A glutamate on one of the target's strands stands out at this site, with three residues from the starting nanobody's CDR1 gathered around it. The target is 2-amino-4-hydroxy-6-hydroxymethyldihydropteridine pyrophosphokinase from Helicobacteraceae, an enzyme of folate synthesis.

Target sequence: MIIAPLGENRALCYDKFFPSPFRPSSKRYEVVIGVGGNLGEVPRSLQGLFRALQKAKRVDIISTSPLYYNPAFGYTEQAPFYNATMRLGWSGGYGEFFAYTSYLERRFGRPRKRAFKNAPRSLDIDILFFDGMKIKTPSLTIPHPCWAERDFVLIPLMLDS

Starting nanobody: EVQLLESGGGLVQAGDSLRLSCAASGRSISLYAMGWFRQAPGKEREFVAAISGLGGTTYYADSVKGRFTISRDNAKNTVYLQMNSLKPEDTAIYYCAAHHRLVLVSPETMGGAHYWGQGTQVTVSS

Structure prediction before any mutation:
């Protein structure tokens, strides 16, 4: 992993999958997710997520940003985060995608052993955009209401290739 | 796959205005940076204007600032170039481009766009 310091406890980190180069998709929808975590080996968890998405029939990976290493937002006593964005092709609807990302959070955010079951999640997935749609349900707001206000979202978005 | 179709070109007199349209199909352009380029006879293709997919930031070549305005209507999946106070040196084929980049931080990035229209001719008589 290549590390480029930015000062103020921030860095850009480059690995095998973050960033990944643009690849077009023929899937029905283009979606953008924010991914991140601050517990355990987060870059390894994000590589696992990337591989799972590569294998999913309903998903194309269009591009990913570098990893952004940063201080915890709003609660400075937490460990620093790794954050990235992923642009995906998706063949289902937005409700199915929300269910799928919730499943991925549980799969990659939970330890497999009992000692890990009590740990906080190591991975969060936020749906930032679902094509050009505006969606508001009790459980889902798209575009994500905070996408423009958070540096850990904006910086990866600006660097997503 | 994004398909782009320009329209609105033609022959006009110096000082006139034209509005170019770029209709996109195949996919929503709401997540794409969009731009206009032009190529005059015997010259290299040059950047004219761009608009970011997110945030709506616009960029203009110095030669067109204050005269040209780029805009987009994501509901109609269309990008526009309003060209005012046209000059003979504005004569060119105008191309629409779509770049997958969500945030456009430099207009030079638009030169690497993956999707291009066929172009529309603008001719400005003196």
């Amino acid at each position: 992993m290549i590390i480029a310091p930015l000062g103020e406890n921030r860095a850009l980190c480059y690995d095998k999958f973050f960033p990944s180069p643009f690849r077009p998709s023929s899937k029905r929808y283009e979606v953008v997710i924010g991914v991140g975590g601050n517990l355990g080996e987060v870059p390894r968890s994000l590589q696992g997520l990337f591989r799972a998405l590569q294998k999913a029939k309903r998903v194309d990976i269009i591009s990913t940003s570098p990893l952004y290493y940063n201080p915890a937002f709003g609660y400075t006593e937490q460990a620093p985060f790794y954050n990235a964005t992923m642009r995906l092709g998706w063949s289902g609807g937005y409700g199915e995608f929300f269910a799928y990302t919730s499943y991925l959070e549980r799969r990659f955010g939970r330890p497999r052993k009992r000692a890990f079951k009590n740990a906080p999640r190591s991975l969060d997935i936020d749906i930032l955009f679902f094509d050009g749609m505006k969606i508001k349900t009790p459980s889902l707001t798209i575009p994500h209401p905070c996408w423009a206000e958070r540096d850990f979202v904006l910086i990866p978005l600006m660097l997503d290739s | 796959e994004v398909q782009l179709l320009e329209s609105g070109g033609g022959l006009v007199q110096a000082g006139d205005s034209l509005r170019l349209s770029c209709a996109a199909s195949g996919r929503s352009i709401s997540l794409y940076a969009m731009g206009w380029f032009r190529q005059a006879p015997g010259k290299e293709r040059e950047f004219v204007a761009a608009i970011s997919g997110l945030g709506g930031t616009t960029y203009y070549a110095d030669s067109v600032k204050g005269r040209f305005t780029i805009s987009r209507d994501n509901a109609k999946n269309t990008v526009y170039l309003q060209m005012n106070s046209l000059k003979p040196e504005d004569t060119a084929i105008y191309y629409c481009a779509a770049h997958h980049r969500l945030v456009l931080v430099s207009p030079e990035t638009m030169g690497g766009a993956h999707y291009w229209g066929q172009g529309t001719q603008v001719t400005v008589s003196s």

Numbering runs sequentially along each chain, with no antibody scheme. That glutamate is the target's E30, met by the binder's R27, L31 and Y32. CDR2 rests against the target's F129 and W147, while CDR3 reaches its F22 and C-terminal end. All structures and binding changes here come from prediction, with nothing measured at the bench. Each round makes one mutation in the best design so far, which I call the template.

## Round 1: L31->Y

L31->Y in CDR1 gives a large predicted loss. The leucine sits against the target's E30, F129 and D131, and its backbone hydrogen-bonds to target R87. The tyrosine variant cannot be placed reliably, so my inference is simply that the ring is too bulky for this spot.

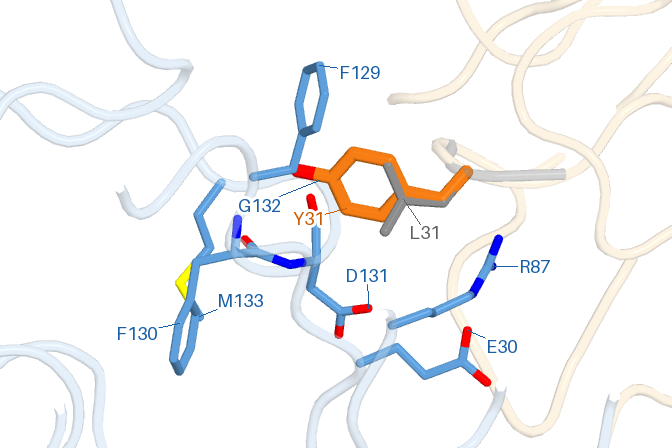
L31->Y laid onto the template's pose near target E30, R87, F129 and D131, with the old side chain gray, the new one orange and target residues blue. These views use one predicted model apiece and draw its polar contacts as dashes; the text goes by what most predictions agree on, which may be fewer bonds.

## Round 2: L102->I

With L102->I in CDR3, the result is a predicted gain. Leucine touches the target's V32, whereas isoleucine leans on its F129, and binder Y115 picks up a contact with target F22. The two side chains are equally large and similarly hydrophobic, so the earlier branch point probably just fits better. This variant becomes the template.

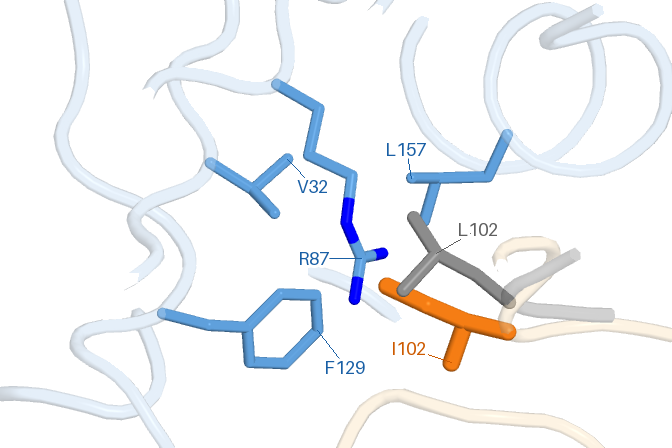
L102->I with target V32, R87, F129 and L157.

## Round 3: H100->F

H100->F, also in CDR3, brings a predicted loss. Histidine contacts the target's F22 and S161 and hydrogen-bonds to the S161 backbone. Phenylalanine touches more of the target, adding S63, R87 and D160, but its ring cannot make that bond, and binder Y115 loses F22. The extra packing apparently does not repay those losses, so histidine stays.

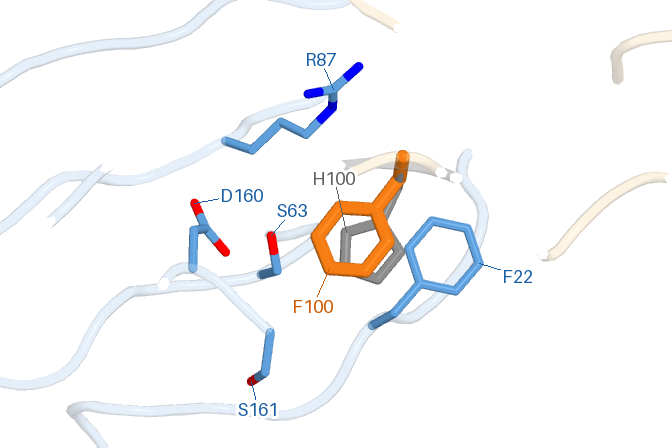
H100->F among target F22, S63, R87, D160 and S161.

## Round 4: L31->W

A large predicted loss follows L31->W. Leucine's fit against the target's F129 and D131 gives way to a complex with no dependable arrangement. Tryptophan is bigger even than tyrosine, which supports the idea that room is limited here.

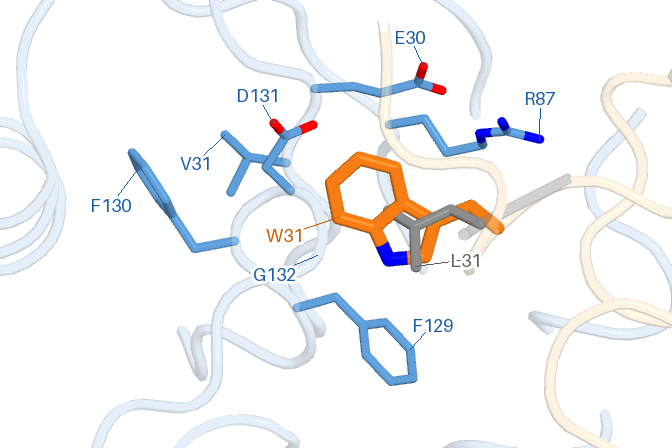
L31->W near target E30, R87, F129 and D131.

## Round 5: R27->N

R27->N in CDR1 produces a large predicted gain. Arginine forms a salt bridge with the target's E30 and hydrogen-bonds to the backbone of its S25 and K27. Asparagine gives these up but still touches E30, and it hydrogen-bonds to target D131 and the backbone of target R28.

Other binder residues join in: E1 makes backbone hydrogen bonds with target S25 and E30, and S28 makes one with D131. The short amide seems to let this whole region settle against the target, which may be worth more than an exposed salt bridge. N27 joins I102 in the template.

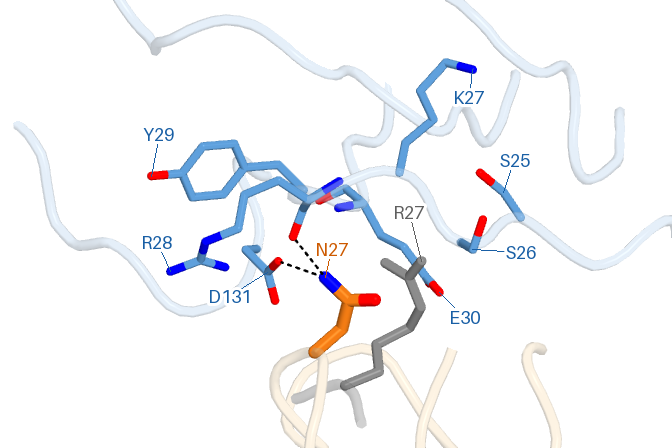
R27->N with target S25, K27, R28, E30 and D131.

## Round 6: R101->D

For R101->D in CDR3, the outcome is a large predicted loss. Arginine hydrogen-bonds to the backbone of the target's M158 and D160, while the aspartate variant has no convincing docked structure. Aspartate cannot donate to backbone carbonyls, and its charge is probably unwelcome beside D160.

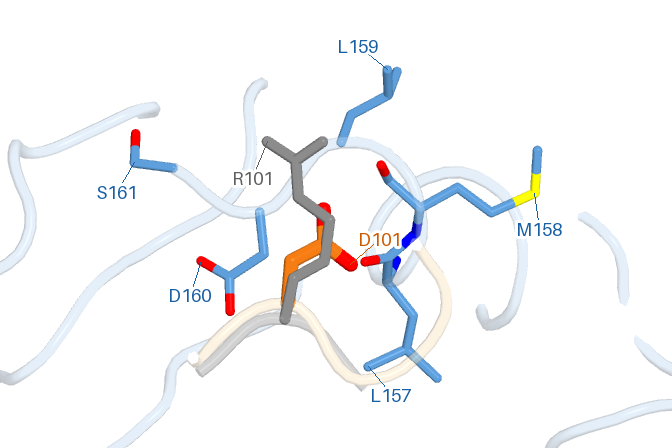
R101->D laid onto the template's pose beside target M158, D160 and S161.

## Round 7: N27->H

N27->H comes out as a large predicted loss. Histidine keeps a hydrogen bond to the target's D131 and lies against its Y29 and E30, but misses the R28 backbone. The supporting contacts of binder E1 and S28 also thin out. Reaching D131 seems insufficient without the amide's compact geometry.

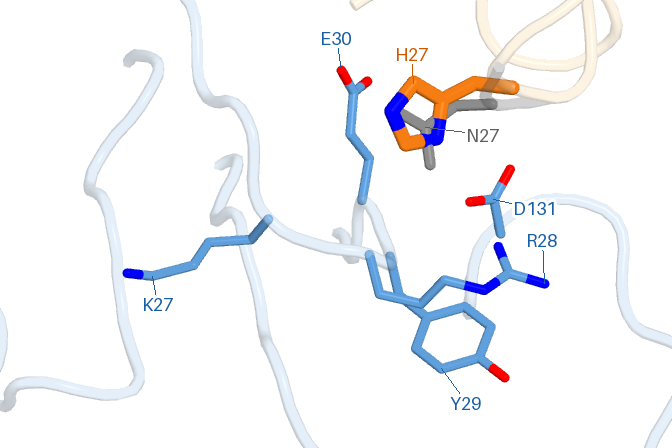
N27->H with target R28, Y29, E30 and D131.

## Round 8: S30->E

Making S30->E in CDR1 leads to a large predicted loss. In the template, this serine only grazes the target's D131 and G132, yet with glutamate the binding mode becomes uncertain. A likely cause is the new negative charge next to D131.

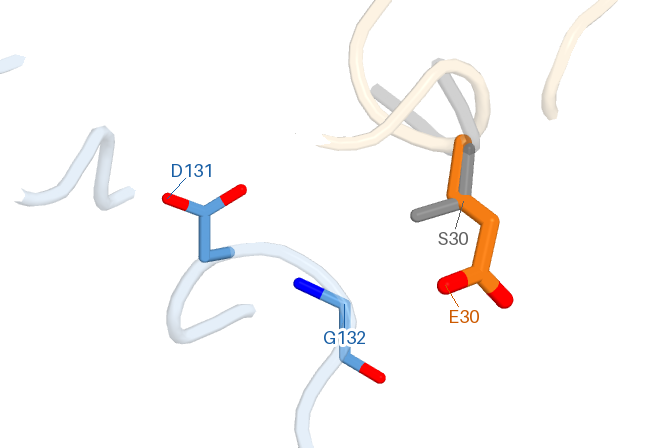
S30->E laid onto the template's pose near target D131 and G132.

## Round 9: N27->E

N27->E is a large predicted loss, and the variant has no trustworthy placement on the target. Asparagine donates hydrogen bonds while sitting against the target's E30 and D131. Glutamate would put a third carboxylate there with nothing to donate, so repulsion is a reasonable explanation.

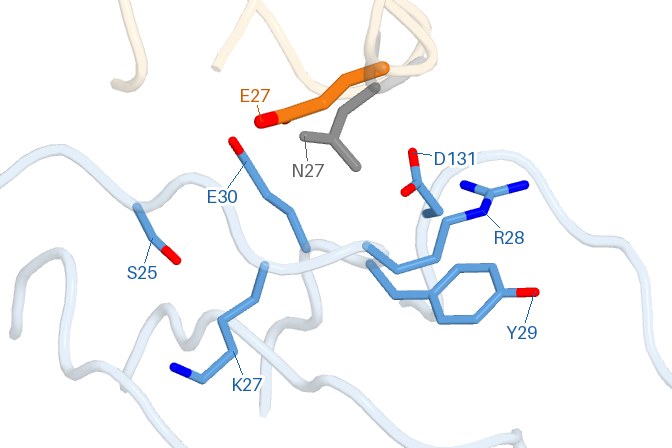
N27->E laid onto the template's pose near target R28, E30 and D131.

## Round 10: S30->D

S30->D results in a large predicted loss. Serine's light touch on the target's D131 and G132 is again replaced by an unresolved complex. Since the shorter acid fares like the longer one, charge looks more important than length, though no neutral replacement tests that.

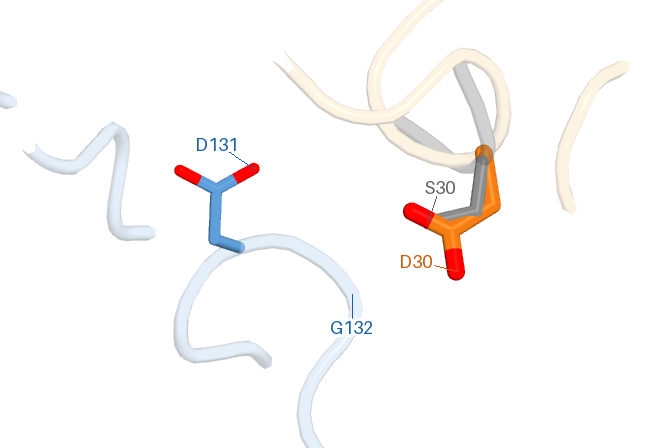
S30->D laid onto the template's pose near target D131 and G132.

## Round 11: Y32->D

Y32->D in CDR1 carries a large predicted loss. Tyrosine both rests on the target's E30 and hydrogen-bonds to it, whereas the aspartate variant finds no clear position. Losing the ring and its hydroxyl may be enough to explain this, and a like charge near E30 could add to it.

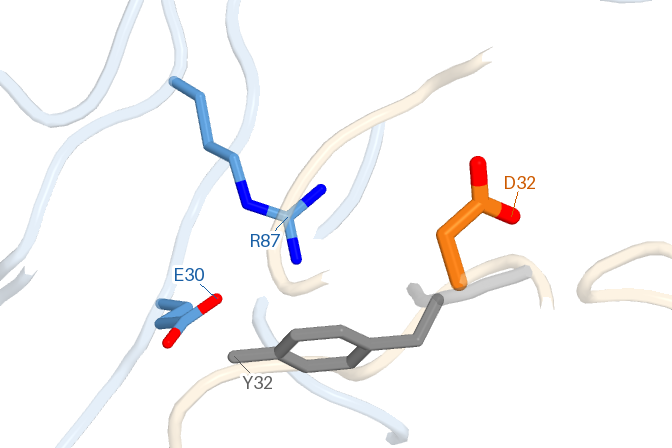
Y32->D laid onto the template's pose with target E30 and R87.

## Round 12: L31->W

L31->W, now on the template containing N27, gives a large predicted loss. Leucine is tucked among the target's E30, F129 and D131, and tryptophan again leaves the docking in doubt. The new contacts around binder position 27 do not appear to make room for it.

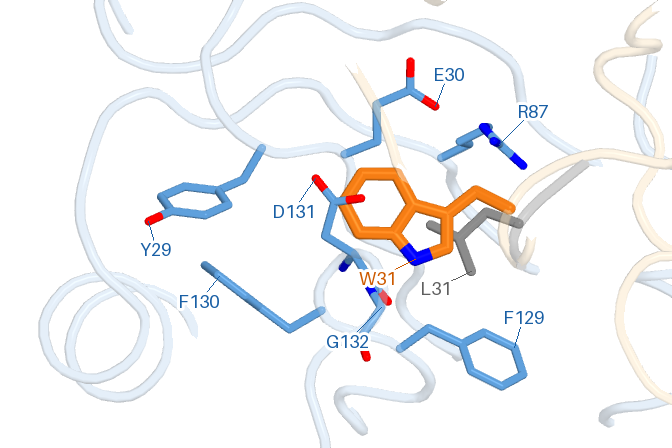
L31->W laid onto the template's pose near target E30, R87, F129 and D131.

## Round 13: S28->E

The mutation S28->E in CDR1 yields a large predicted loss. Serine lies against the target's D131 and hydrogen-bonds to it through its backbone. Glutamate could in principle keep a backbone bond, but no credible complex emerges, probably because its longer, acidic side chain sits too near D131.

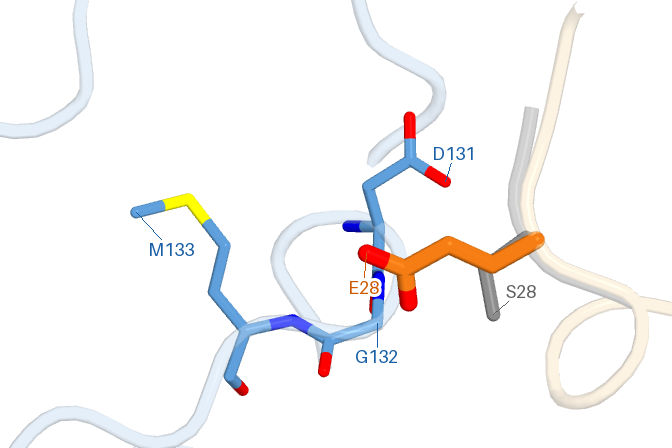
S28->E laid onto the template's pose beside target D131, G132 and M133.

## Round 14: L54->F

L54->F in CDR2 delivers a predicted gain. Leucine contacts the target's F129 and W147, and phenylalanine keeps both while extending to P143. Binder L31 also comes to rest against target R87. A broad, flat ring plausibly covers this patch of aromatics and proline more fully. F54 is carried forward with N27 and I102.

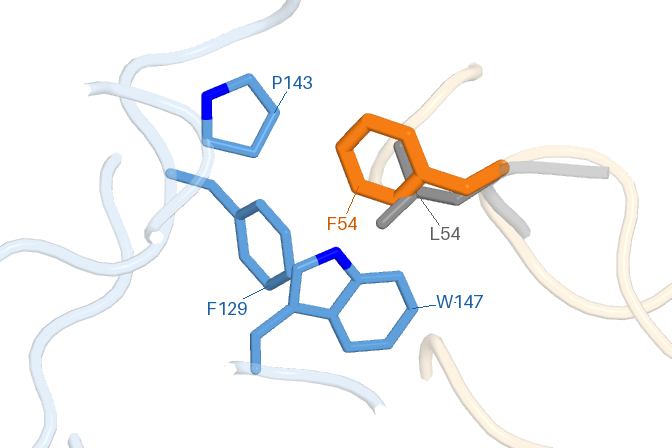
L54->F against target F129, P143 and W147.

## Round 15: N27->L

From N27->L comes a large predicted loss. Leucine is close to asparagine in shape, but it cannot hydrogen-bond to the target's R28 backbone or D131, and it holds no lasting contact. Binder E1 and S28 lose their backbone bonds to target E30 and D131, and binder L31 stops packing against R87, although S28 finds the target's G132 backbone. This suggests that the amide's polarity matters as well as its size.

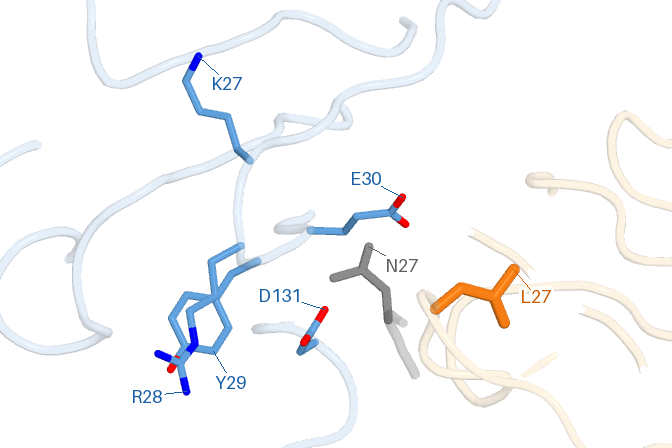
N27->L near target R28, E30 and D131.

## Round 16: R101->N

R101->N leaves predicted binding essentially unchanged. Asparagine makes hydrogen bonds to the same target backbone positions as arginine, M158 and D160. Nearby contacts are traded: binder H100 bonds to D160 instead of S161, and binder L104 replaces V105 on M158. Together with the aspartate result, this suggests a need for a hydrogen-bond donor, with positive charge optional. The template keeps arginine.

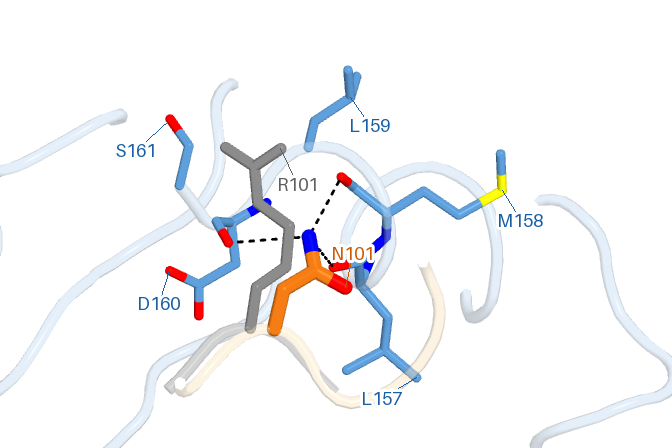
R101->N beside target M158, D160 and S161.

## Round 17: F54->Y

F54->Y is about neutral for predicted binding. Tyrosine covers the target's F129, P143 and W147 just as phenylalanine does, though binder L31 no longer packs against R87. The hydroxyl gains no hydrogen bond, so the ring appears to do the work. Phenylalanine stays.

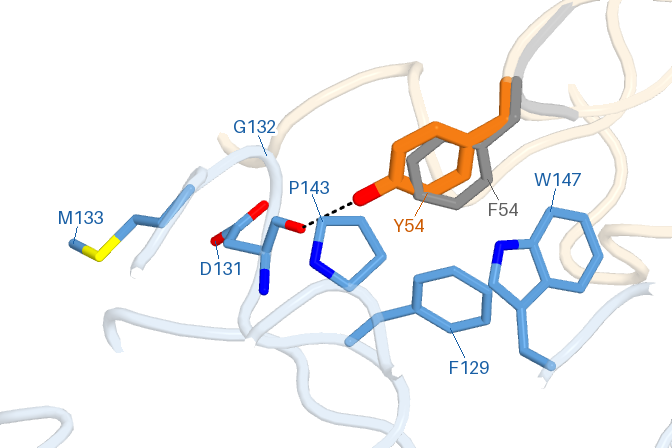
F54->Y with target F129, P143 and W147.

## Round 18: Y32->Q

Y32->Q causes a large predicted loss. Glutamine keeps neither of tyrosine's interactions with the target's E30, and the nanobody shifts. Binder E1 and N27 lose contacts with E30, while binder S28, S30 and F54 make new ones around target D131 and G132. Because a neutral replacement also fares badly, tyrosine's ring and hydroxyl probably help hold CDR1 in place.

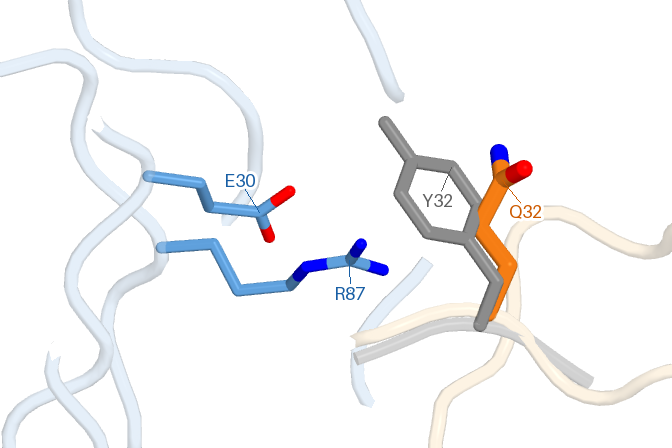
Y32->Q with target E30 and R87.

## What the predictions favor

The best design combines R27->N, L54->F and L102->I. It has a confidently modelled interface and shows a large predicted gain over the start.

Final nanobody: EVQLLESGGGLVQAGDSLRLSCAASGNSISLYAMGWFRQAPGKEREFVAAISGFGGTTYYADSVKGRFTISRDNAKNTVYLQMNSLKPEDTAIYYCAAHHRIVLVSPETMGGAHYWGQGTQVTVSS

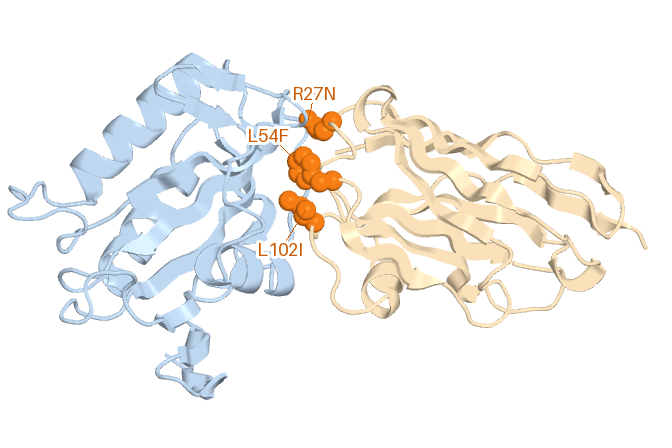
The whole final complex, with the target pale blue, the binder pale orange and the side chains that differ from the start as orange spheres.

Around the target's acidic E30 and D131, the predictions favor neutral, well-fitted hydrogen-bonding groups: asparagine at binder position 27 and tyrosine at 32. Leucine at 31 is preferred to larger rings, and serine at 28 and 30 to acids.

On the hydrophobic surface, they favor phenylalanine or tyrosine at binder position 54, covering target F129, P143 and W147, and isoleucine at 102 against F129. Near the target's C-terminus, histidine does better than phenylalanine at binder position 100, and 101 wants a donor such as arginine or asparagine. Binder V103 and V105 on target M158, and H114 and Y115 on target F22, complete the modelled interface but are untested.

Avoid bulky aromatics at binder position 31 and replacements that strip the hydrogen bonds from 27, 32 or 100. Above all, avoid new negative charge facing the target's E30, D131 or D160: every acid tried, at binder positions 27, 28, 30, 32 and 101, gives a large predicted loss.